Engineer: The target is a metallophosphoesterase family protein from Paenibacillus, possibly just one domain of it. Its site consists of largely hydrophobic strands and the loops around them.

Target sequence: MTGRAGKPNRMSEEEYIGELQKLLRRNPDVLMLHQGPDVPAFGLPGHAGIRRELSAGPPLLLCCGHVHWDRPMAELDNGTQVINTDGRVLVFAAAELD

Starting minibinder, 85 residues: QPLEEFPPDVPVIRIVESPEFRRLAERLLRRLGLEPSPDAPLYLVAFDTGDGSPDSLRLAVASSEAELRRAVDEALAALRRELRQ

Co-folded model of the target and the binder:
């Protein structure tokens, strides 16, 4: 499961978090959200409710935008990798085997 | 590195090397019906098409330098319309 495309129009915060919870229960490897979490440790703006929901479960890859970050990615406490595509193209290469 | 060949004046291209992204890229290839080769390079390309559509956020897998170049060229064109030339 790759996650959710587009953002809900006129959806309340509670409704949005509820939909996110439904997506997360499917245990996705990749999630696509227009709005992403904040990361206070690095001063990165975003949504605290989304951060809390993501941090409560298994780690995954989150692709998001909407809010510009000074850096292209950050890691949440649970190991979730958050990549911010606002104004940028990100390329990830397979790690060299050790 | 393939990205070192792209113009530096384009908004931020970052290369991130990670075993986690290798595993993810292999899963994505298998979902597409392709079997990943352990000796072939794997890349993930993430960008926003900027068209305001529900599917504007994109994540693509590339398993060769030619595929990577095409994916990045598409991403740069979407990010900066002036750069399509």
């Amino acid at each position: 499961m790759t996650g959710r495309a587009g953002k809900p129009n006129r959806m309340s915060e509670e409704e949005y978090i509820g939909e996110l919870q439904k997506l997360l229960r499917r245990n996705p490897d990749v999630l696509m959200l227009h709005q992403g979490p904040d990361v206070p440790a690095f001063g990165l703006p975003g949504h605290a409710g989304i951060r809390r929901e993501l941090s409560a479960g298994p780690p995954l890859l989150l692709c998001c935008g909407h809010v510009h970050w000074d850096r292209p990615m950050a890691e949440l406490d649970n190991g979730t990798q958050v990549i911010n595509t606002d104004g940028r193209v990100l390329v990830f290469a397979a790690a060299e085997l050790d | 590195q393939p990205l070192e060949e792209f113009p530096p004046d384009v908004p931020v291209i970052r290369i991130v090397e990670s075993p986690e992204f290798r595993r993810l890229a292999e899963r994505l290839l298998r979902r597409l019906g392709l079997e990943p080769s352990p000796d072939a390079p794997l890349y993930l390309v993430a960008f926003d098409t900027g068209d305001g559509s529900p599917d504007s956020l994109r994540l693509a897998v590339a398993s060769s330098e030619a595929e990577l170049r095409r994916a990045v060229d598409e991403a740069l064109a979407a990010l900066r319309r002036e750069l399509r030339q």

Analyst: All the structures and binding effects here are computed and would need confirming by experiment. Each round makes swaps in the best binder so far, the template, and is judged against it.

Engineer: Round 1 is E17D/R27E/L79M. The binder's Glu17 touches target Ala93, Arg27 forms a salt bridge with target Asp29, and Leu79 rests on target Gly87 and Arg88. Is this variant going to bind worse?

Analyst: Yes, it is predicted to be worse, and it cannot be placed reliably. Glu27 may repel target Asp29, though any of the swaps could contribute.

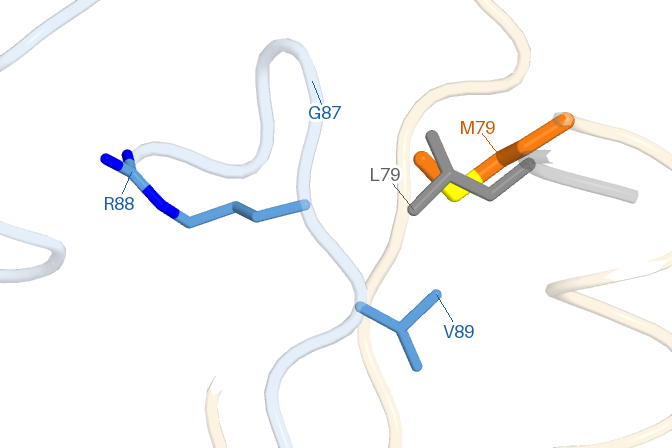
L79M beside target Gly87, Arg88 and Val89, with the old side chain gray, the new one orange and target residues blue. Here and below, any dashes link polar atoms that lie close in one sampled model; the text follows the consensus of the predictions, so the two can differ.

Engineer: Round 2 is R14Y/L44F/L59P. Arg14 and Leu44 make backbone hydrogen bonds to target Val91 and Phe92 respectively, and Leu59 meets target Val30 and Leu61. Does the variant hold on more tightly?

Analyst: Seemingly not; its predicted grip loosens greatly, with no dependable bound arrangement. Proline lacks a backbone NH and may disrupt its strand, while the aromatics may crowd their neighbours.

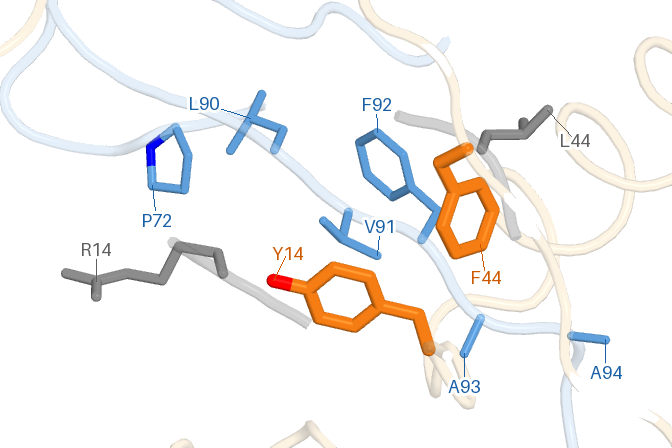
R14Y/L44F laid onto the earlier pose, near target Leu90, Val91 and Phe92.

Engineer: Round 3 is R14W/V45F/A75F. Arg14, Val45 and Ala75 lie against target Leu90, Val91 and Val89 respectively. Does this bind less well than the template?

Analyst: Yes, far less well in the prediction, and its placement is uncertain. So much added bulk may not fit along the target strand.

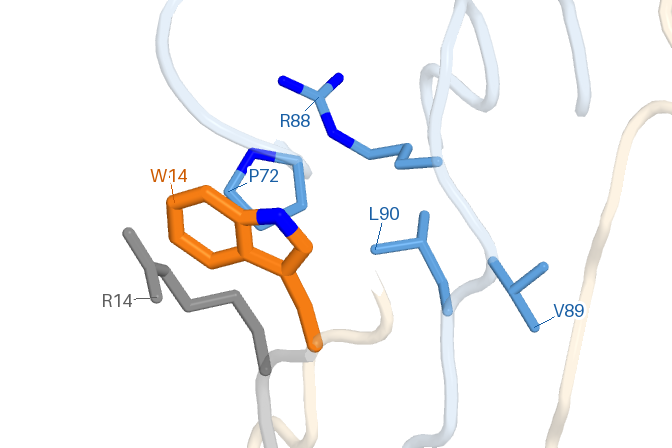
R14W with target Pro72, Arg88, Val89 and Leu90.

Engineer: Round 4 is P11E. Pro11, in the binder's first strand, only grazes target Gly87, Arg88 and Val89. Is the effect on affinity enhancing, neutral or detrimental?

Analyst: Strongly enhancing, as computed, and this becomes the template. Glu11 forms a salt bridge with target Arg88, contacts Pro72 and Leu90, and pairs its backbone with Val89 and Val91. Binder Asp9 gains a backbone bond while Val12 and Arg14 lose theirs, so the strand pairing appears to shift. Removing proline probably helps by supplying a backbone NH, with glutamate adding a complementary charge.

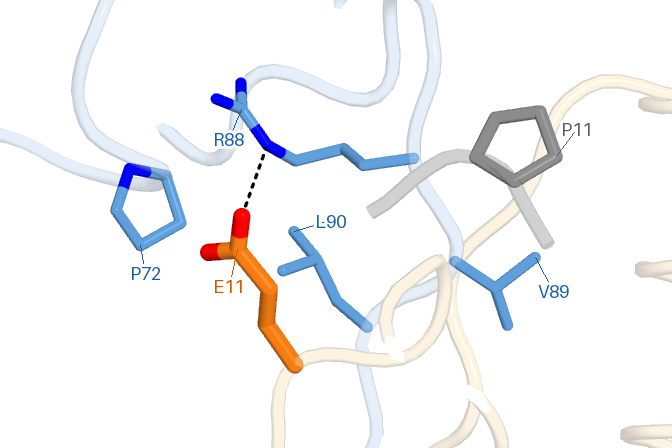
P11E with target Pro72, Arg88, Val89 and Leu90, the old binder laid onto the new pose.

Engineer: Round 5 is F21Y/L24F/L44E. On the first helix, Phe21 sits among target Leu61, Met73, Gln81, Ile83 and Phe92, and Leu24 covers target Pro59 through Leu61. Leu44 lies against target Phe92. Does this help, hurt or make no difference?

Analyst: It hurts predicted binding badly, leaving no trustworthy pose. Burying a charge at position 44 is a plausible cause, but the helix swaps may also fit poorly.

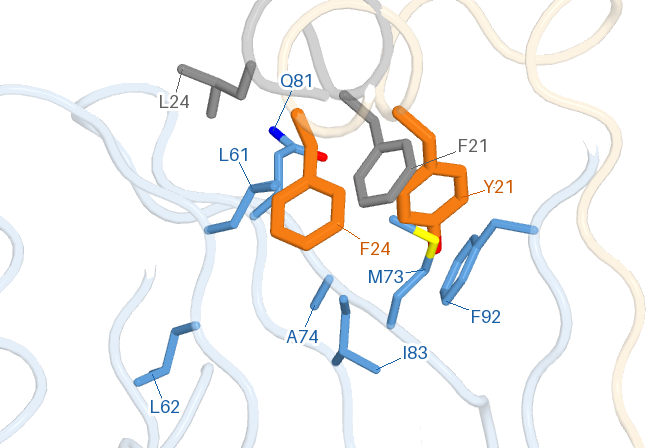
F21Y/L24F laid onto the earlier pose, near target Leu61, Met73, Ile83 and Phe92.

Engineer: Round 6 is E20A/L57V. Helix residue Glu20 skims target Gly79 and Gln81. Leu57, in the third strand, contacts target Met32, Leu33, His34, Cys63 and Cys64. Will this bind worse?

Analyst: No, it is predicted to bind better and becomes the template. Val57 retains target Met32 and both cysteines, while Ala20 stays peripheral. Valine suits strands and alanine suits helices, so either might steady the binder.

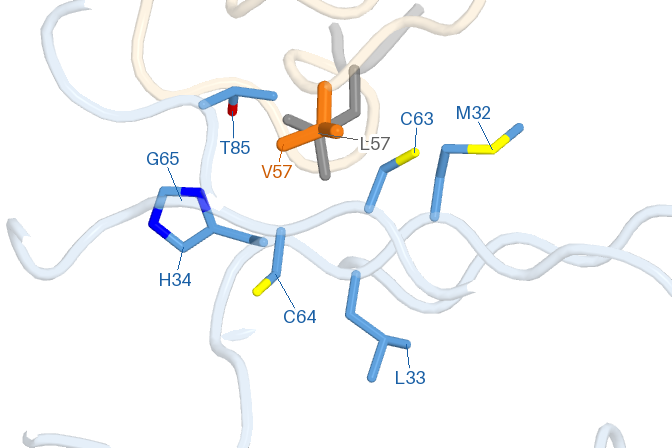
L57V with target Met32, His34, Cys63 and Cys64.

Engineer: Round 7 is S18N, at a loop serine that just reaches target Gln81. Does it hold on more tightly?

Analyst: Seemingly not; its modelled grip stays similar, so the template stands. Asn18 only brushes target Met73 and Gln81, probably too lightly to matter.

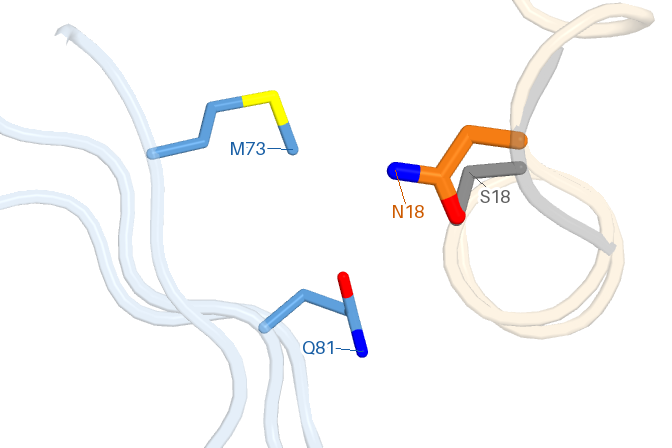
S18N with target Met73 and Gln81.

Engineer: Round 8 is F21W/D48H/L79Q. Phe21 occupies its hydrophobic patch, Asp48 lies near target Gly65 and Thr85, and Leu79 meets target Gly87 and Val89. Does this bind less well?

Analyst: Yes, much less well by the prediction. Trp21 keeps only target Phe92, His48 touches target Thr85, and Gln79 hydrogen-bonds to the backbone of target Arg88. Tryptophan may be too large for the patch, although its effect is not isolated.

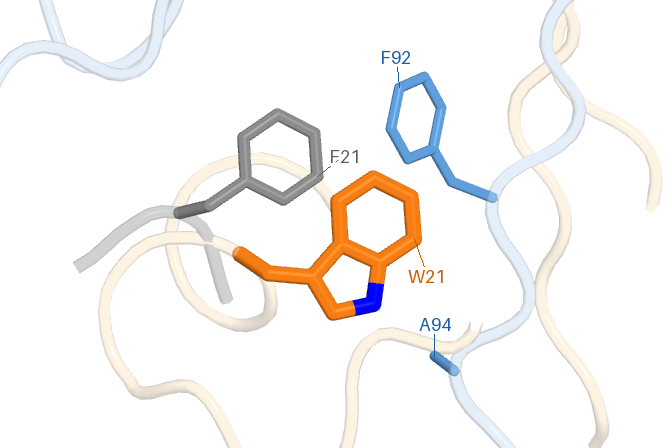
F21W with target Phe92 and Ala94, the old binder laid onto the new pose.

Engineer: Round 9 is I15L/L44A. Loop residue Ile15 lies along target Phe92, Ala93 and Ala94, and Leu44 meets Phe92 from the binder's second strand. How would you classify the effect on affinity?

Analyst: Detrimental, as modelled. Both positions keep their backbone bonds, but Leu15 loses target Phe92. Ala44 still touches that ring with a smaller side chain, so thinner packing around it may explain the loss.

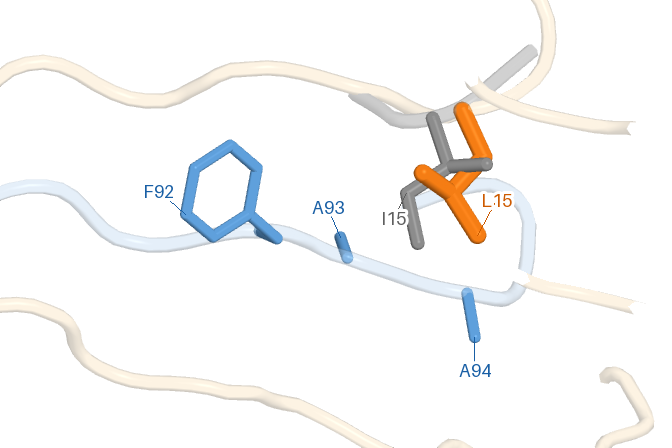
I15L with target Phe92, Ala93 and Ala94.

Engineer: Round 10 is Q1S/D9E/S18N, all in loops. Gln1 has no lasting contact, Asp9 bonds through its backbone to target Val89, and Ser18 grazes target Gln81. Helps, hurts or neutral?

Analyst: It helps predicted binding, and all three swaps enter the template. Glu9 keeps the backbone bond, Ser1 brushes target Leu97, Asn18 remains marginal, and binder Arg31 gains packing against target Asp29. These small changes do not clearly explain the gain, and S18N alone looks neutral.

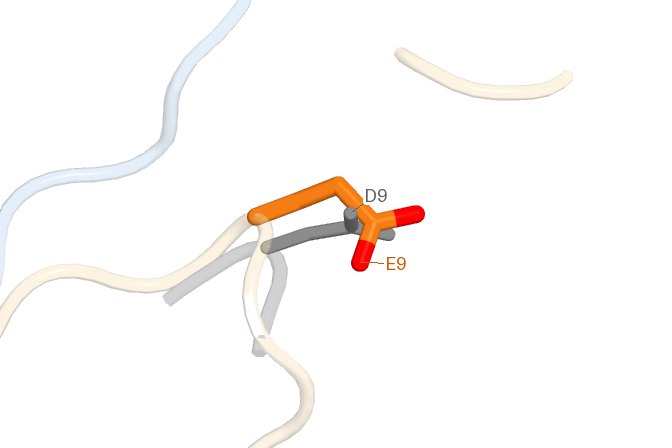
D9E, with no target residue near enough to draw.

Engineer: Round 11 is F21I alone, replacing the ring that touches target Leu61, Met73, Gln81, Ile83 and Phe92. Is it going to bind worse?

Analyst: Yes, worse in the prediction. Ile21 loses target Leu61 and Ile83. Being hydrophobic is apparently not enough here; the position seems to need phenylalanine's reach and shape.

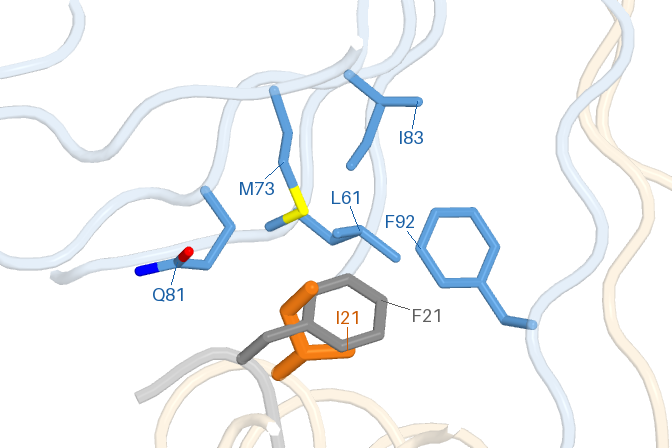
F21I with target Leu61, Met73, Gln81, Ile83 and Phe92.

Engineer: Round 12 is R14P/F21I. Arg14 now forms a salt bridge with target Glu96, and Phe21 fills the same patch. Does the variant hold on more tightly?

Analyst: Seemingly not; its computed grip loosens. Pro14 loses the bridge and only skims target Ala93 and Leu97, while Ile21 again covers less of the patch. F21I could account for the decline, leaving proline's share unclear.

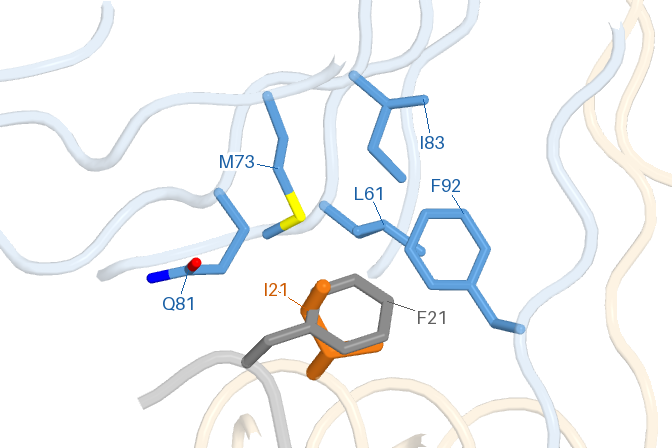
F21I among target Leu61, Met73, Gln81, Ile83 and Phe92.

Engineer: Round 13 is F21I/F47Y/L83A. Besides Phe21 in its patch, this changes Phe47, lightly touching target Thr85, Arg88 and Val89, and Leu83, which has no stable contact. Does it bind less well?

Analyst: Yes, it is expected to bind less well. Tyr47 settles against target Val89 and Ala83 stays clear. Neither appears to make up for Ile21 missing target Leu61 and Ile83.

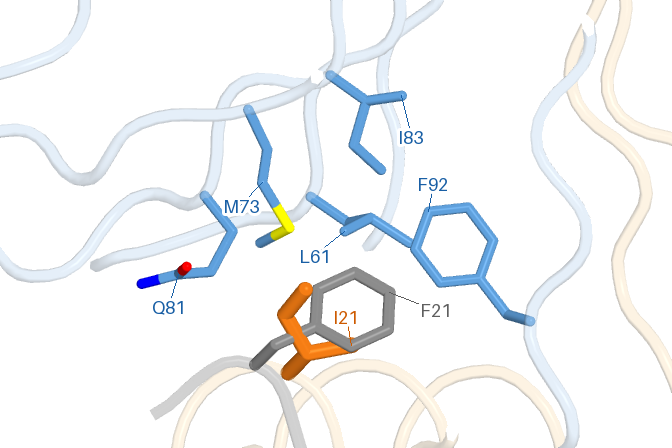
F21I facing target Leu61, Met73, Gln81, Ile83 and Phe92.

Engineer: Round 14 is L29Y/V57L. Helix residue Leu29 grazes target Ala94, and Val57 sits on target Met32, Cys63 and Cys64. Enhancing, neutral or detrimental?

Analyst: Neutral for predicted affinity, so the template stays. Tyr29 makes no lasting contact, and Leu57 trades target Cys63 for Leu33 and His34. Position 57 seems to accept either side chain, which cautions against crediting valine alone in round 6.

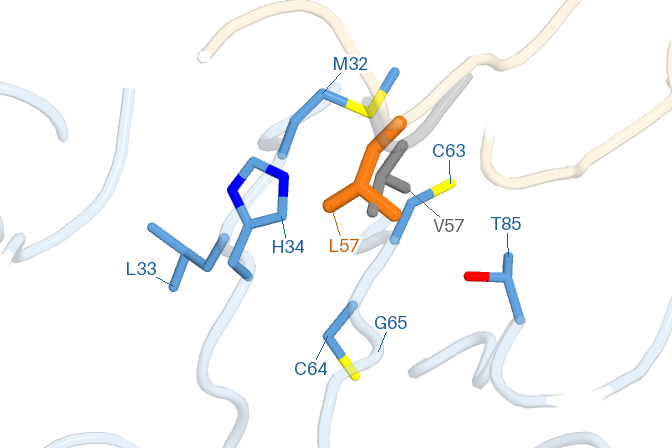
V57L with target Met32, Leu33, His34, Cys63 and Cys64.

Engineer: Round 15 is E11I/P41L/A46N. Glu11 bridges to target Arg88, Pro41 rests on target Leu97, and Ala46 pairs its backbone with target Leu90. How do you rate it?

Analyst: It hurts modelled binding greatly, and the binder shifts. Ile11 keeps its backbone bonds but has no salt bridge, Leu41 leaves target Leu97, and Asn46 loses the backbone pairing. Any of these losses could contribute.

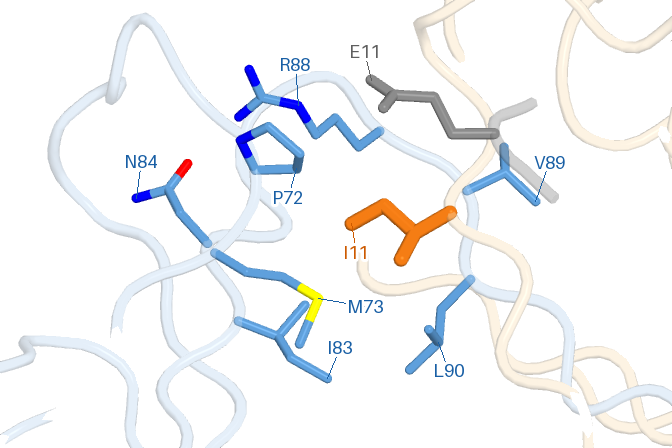
E11I with target Pro72, Arg88, Val89 and Leu90.

Engineer: Round 16 is E4D, at a loop glutamate with no persistent target contact. Will it bind worse?

Analyst: No, about equally by the prediction, and the swap is not kept. Asp4 also stays off the target and carries the same charge, which probably explains the result.

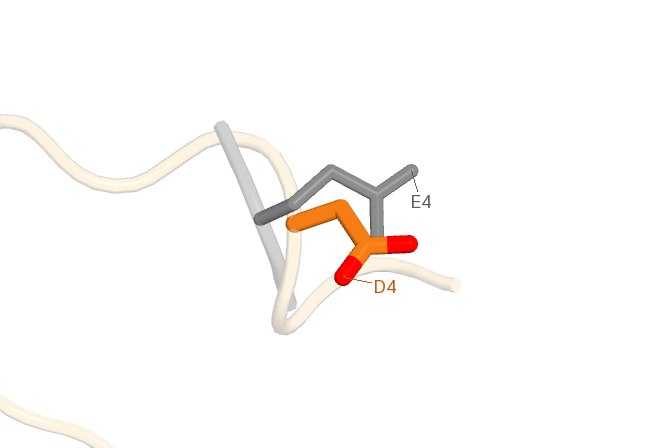
E4D, with no target residue near enough to draw.

Engineer: Round 17 is S37T/F47Y. Loop residue Ser37 brushes target Ala95, and strand residue Phe47 skims target Thr85, Arg88 and Val89. Does this hold on more tightly?

Analyst: Seemingly not; its predicted grip stays similar and the template is unchanged. Thr37 remains peripheral, and Tyr47 again leans on target Val89, apparently to little benefit.

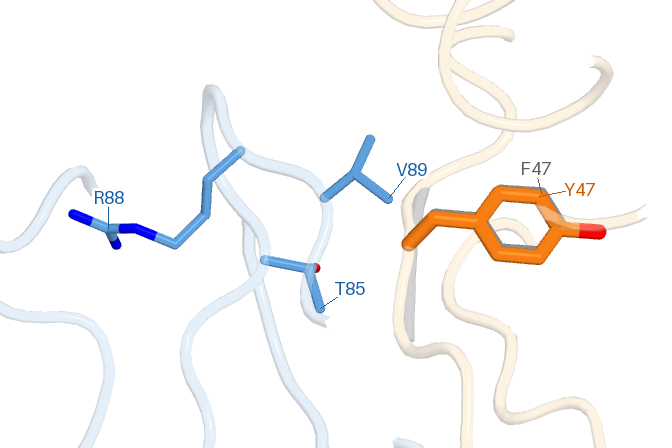
F47Y with target Thr85, Arg88 and Val89.

Engineer: Round 18 is E11L/S37I/D48H. Glu11 pairs with target Arg88, while Ser37 and Asp48 just reach target Ala95 and Thr85 respectively. Does this bind less well than the template?

Analyst: Yes, far less well, as computed. Leu11 preserves the packing and backbone bonds but loses the salt bridge, Ile37 is off the target, and His48 grazes target His34 and Thr85. Together with round 15, this suggests Glu11's charge matters, though neither round isolates it and D48H also appears in round 8's large decline.

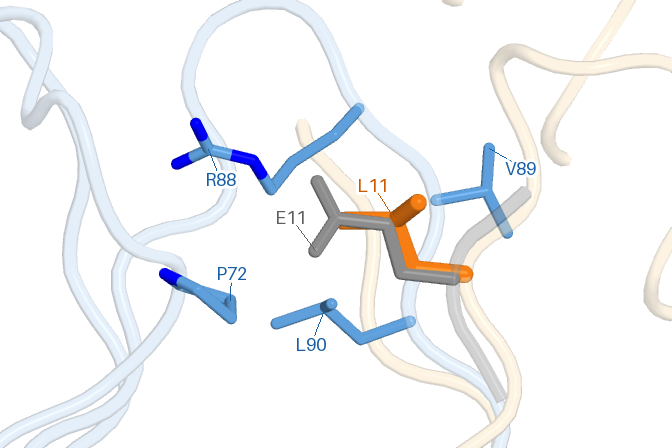
E11L with target Pro72, Arg88, Val89 and Leu90.

Engineer: Round 19 is F21I/D55K. Phe21 spans its patch, and loop residue Asp55 lies against target Arg4, hydrogen-bonding to it through the binder's backbone. How would you classify the effect?

Analyst: Strongly detrimental to predicted affinity. Ile21 retains only target Leu61 and Phe92, and Lys55 disengages. The decline exceeds that of F21I alone, so lysine probably adds a penalty, perhaps through repulsion from target Arg4.

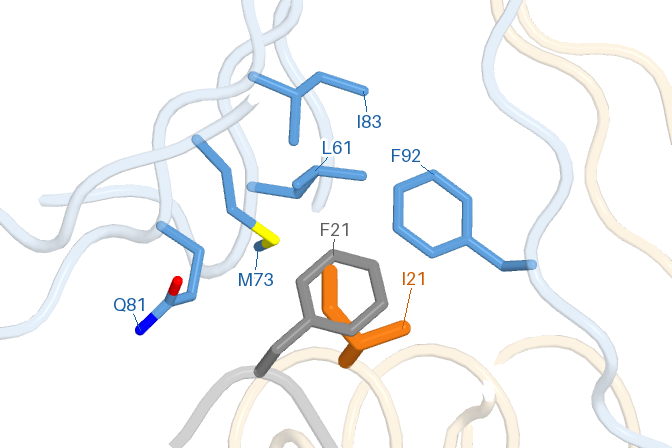
F21I beside target Leu61, Met73, Gln81, Ile83 and Phe92.

Engineer: Which design is best overall?

Analyst: The round 10 template, carrying Q1S/D9E/P11E/S18N/E20A/L57V. It is predicted to bind far better than the start, with a confidently modelled interface.

Its sequence: SPLEEFPPEVEVIRIVENPAFRRLAERLLRRLGLEPSPDAPLYLVAFDTGDGSPDSVRLAVASSEAELRRAVDEALAALRRELRQ

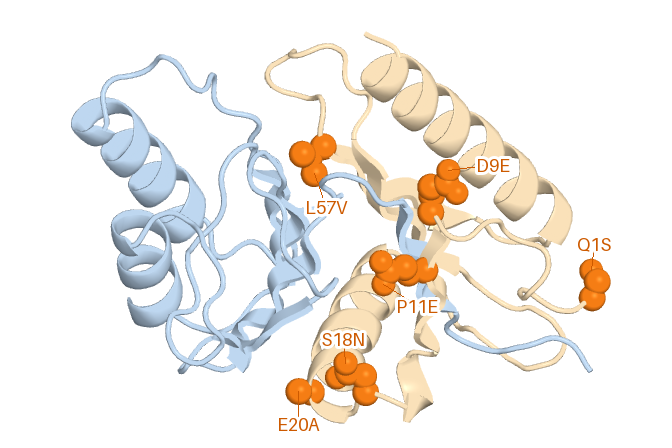
The final complex, with the target pale blue, the binder pale orange and side chains that differ from the start as orange spheres.

Engineer: What does this target want from a binder?

Analyst: The predictions favor backbone pairing along target Val89 to Ala94, supplied by binder positions 9, 11, 13 and 15 in one segment and 42, 44 and 46 in another. The clearest single gain is glutamate replacing proline at 11, where it joins that pairing and meets target Arg88.

They also favor hydrophobic side chains of a fitting size. Phenylalanine at 21 spans the target patch around Leu61, Met73, Ile83 and Phe92 better than isoleucine does. On evidence from combined swaps, binder Ile15 and Leu44 are worth keeping against target Phe92, and valine or leucine serves at 57. Around the rim, the favored design has Arg27 and Arg31 facing target Asp29, and Asp55 beside target Arg4.

The predictions argue against proline in the contacting strands, oversized aromatics in snug positions, alanine or glutamate at 44, a purely hydrophobic residue at 11, and like charges facing target Asp29 or Arg4. Most of those warnings come from swaps made together, so they are less certain than the preferences for Glu11 over proline and Phe21 over isoleucine.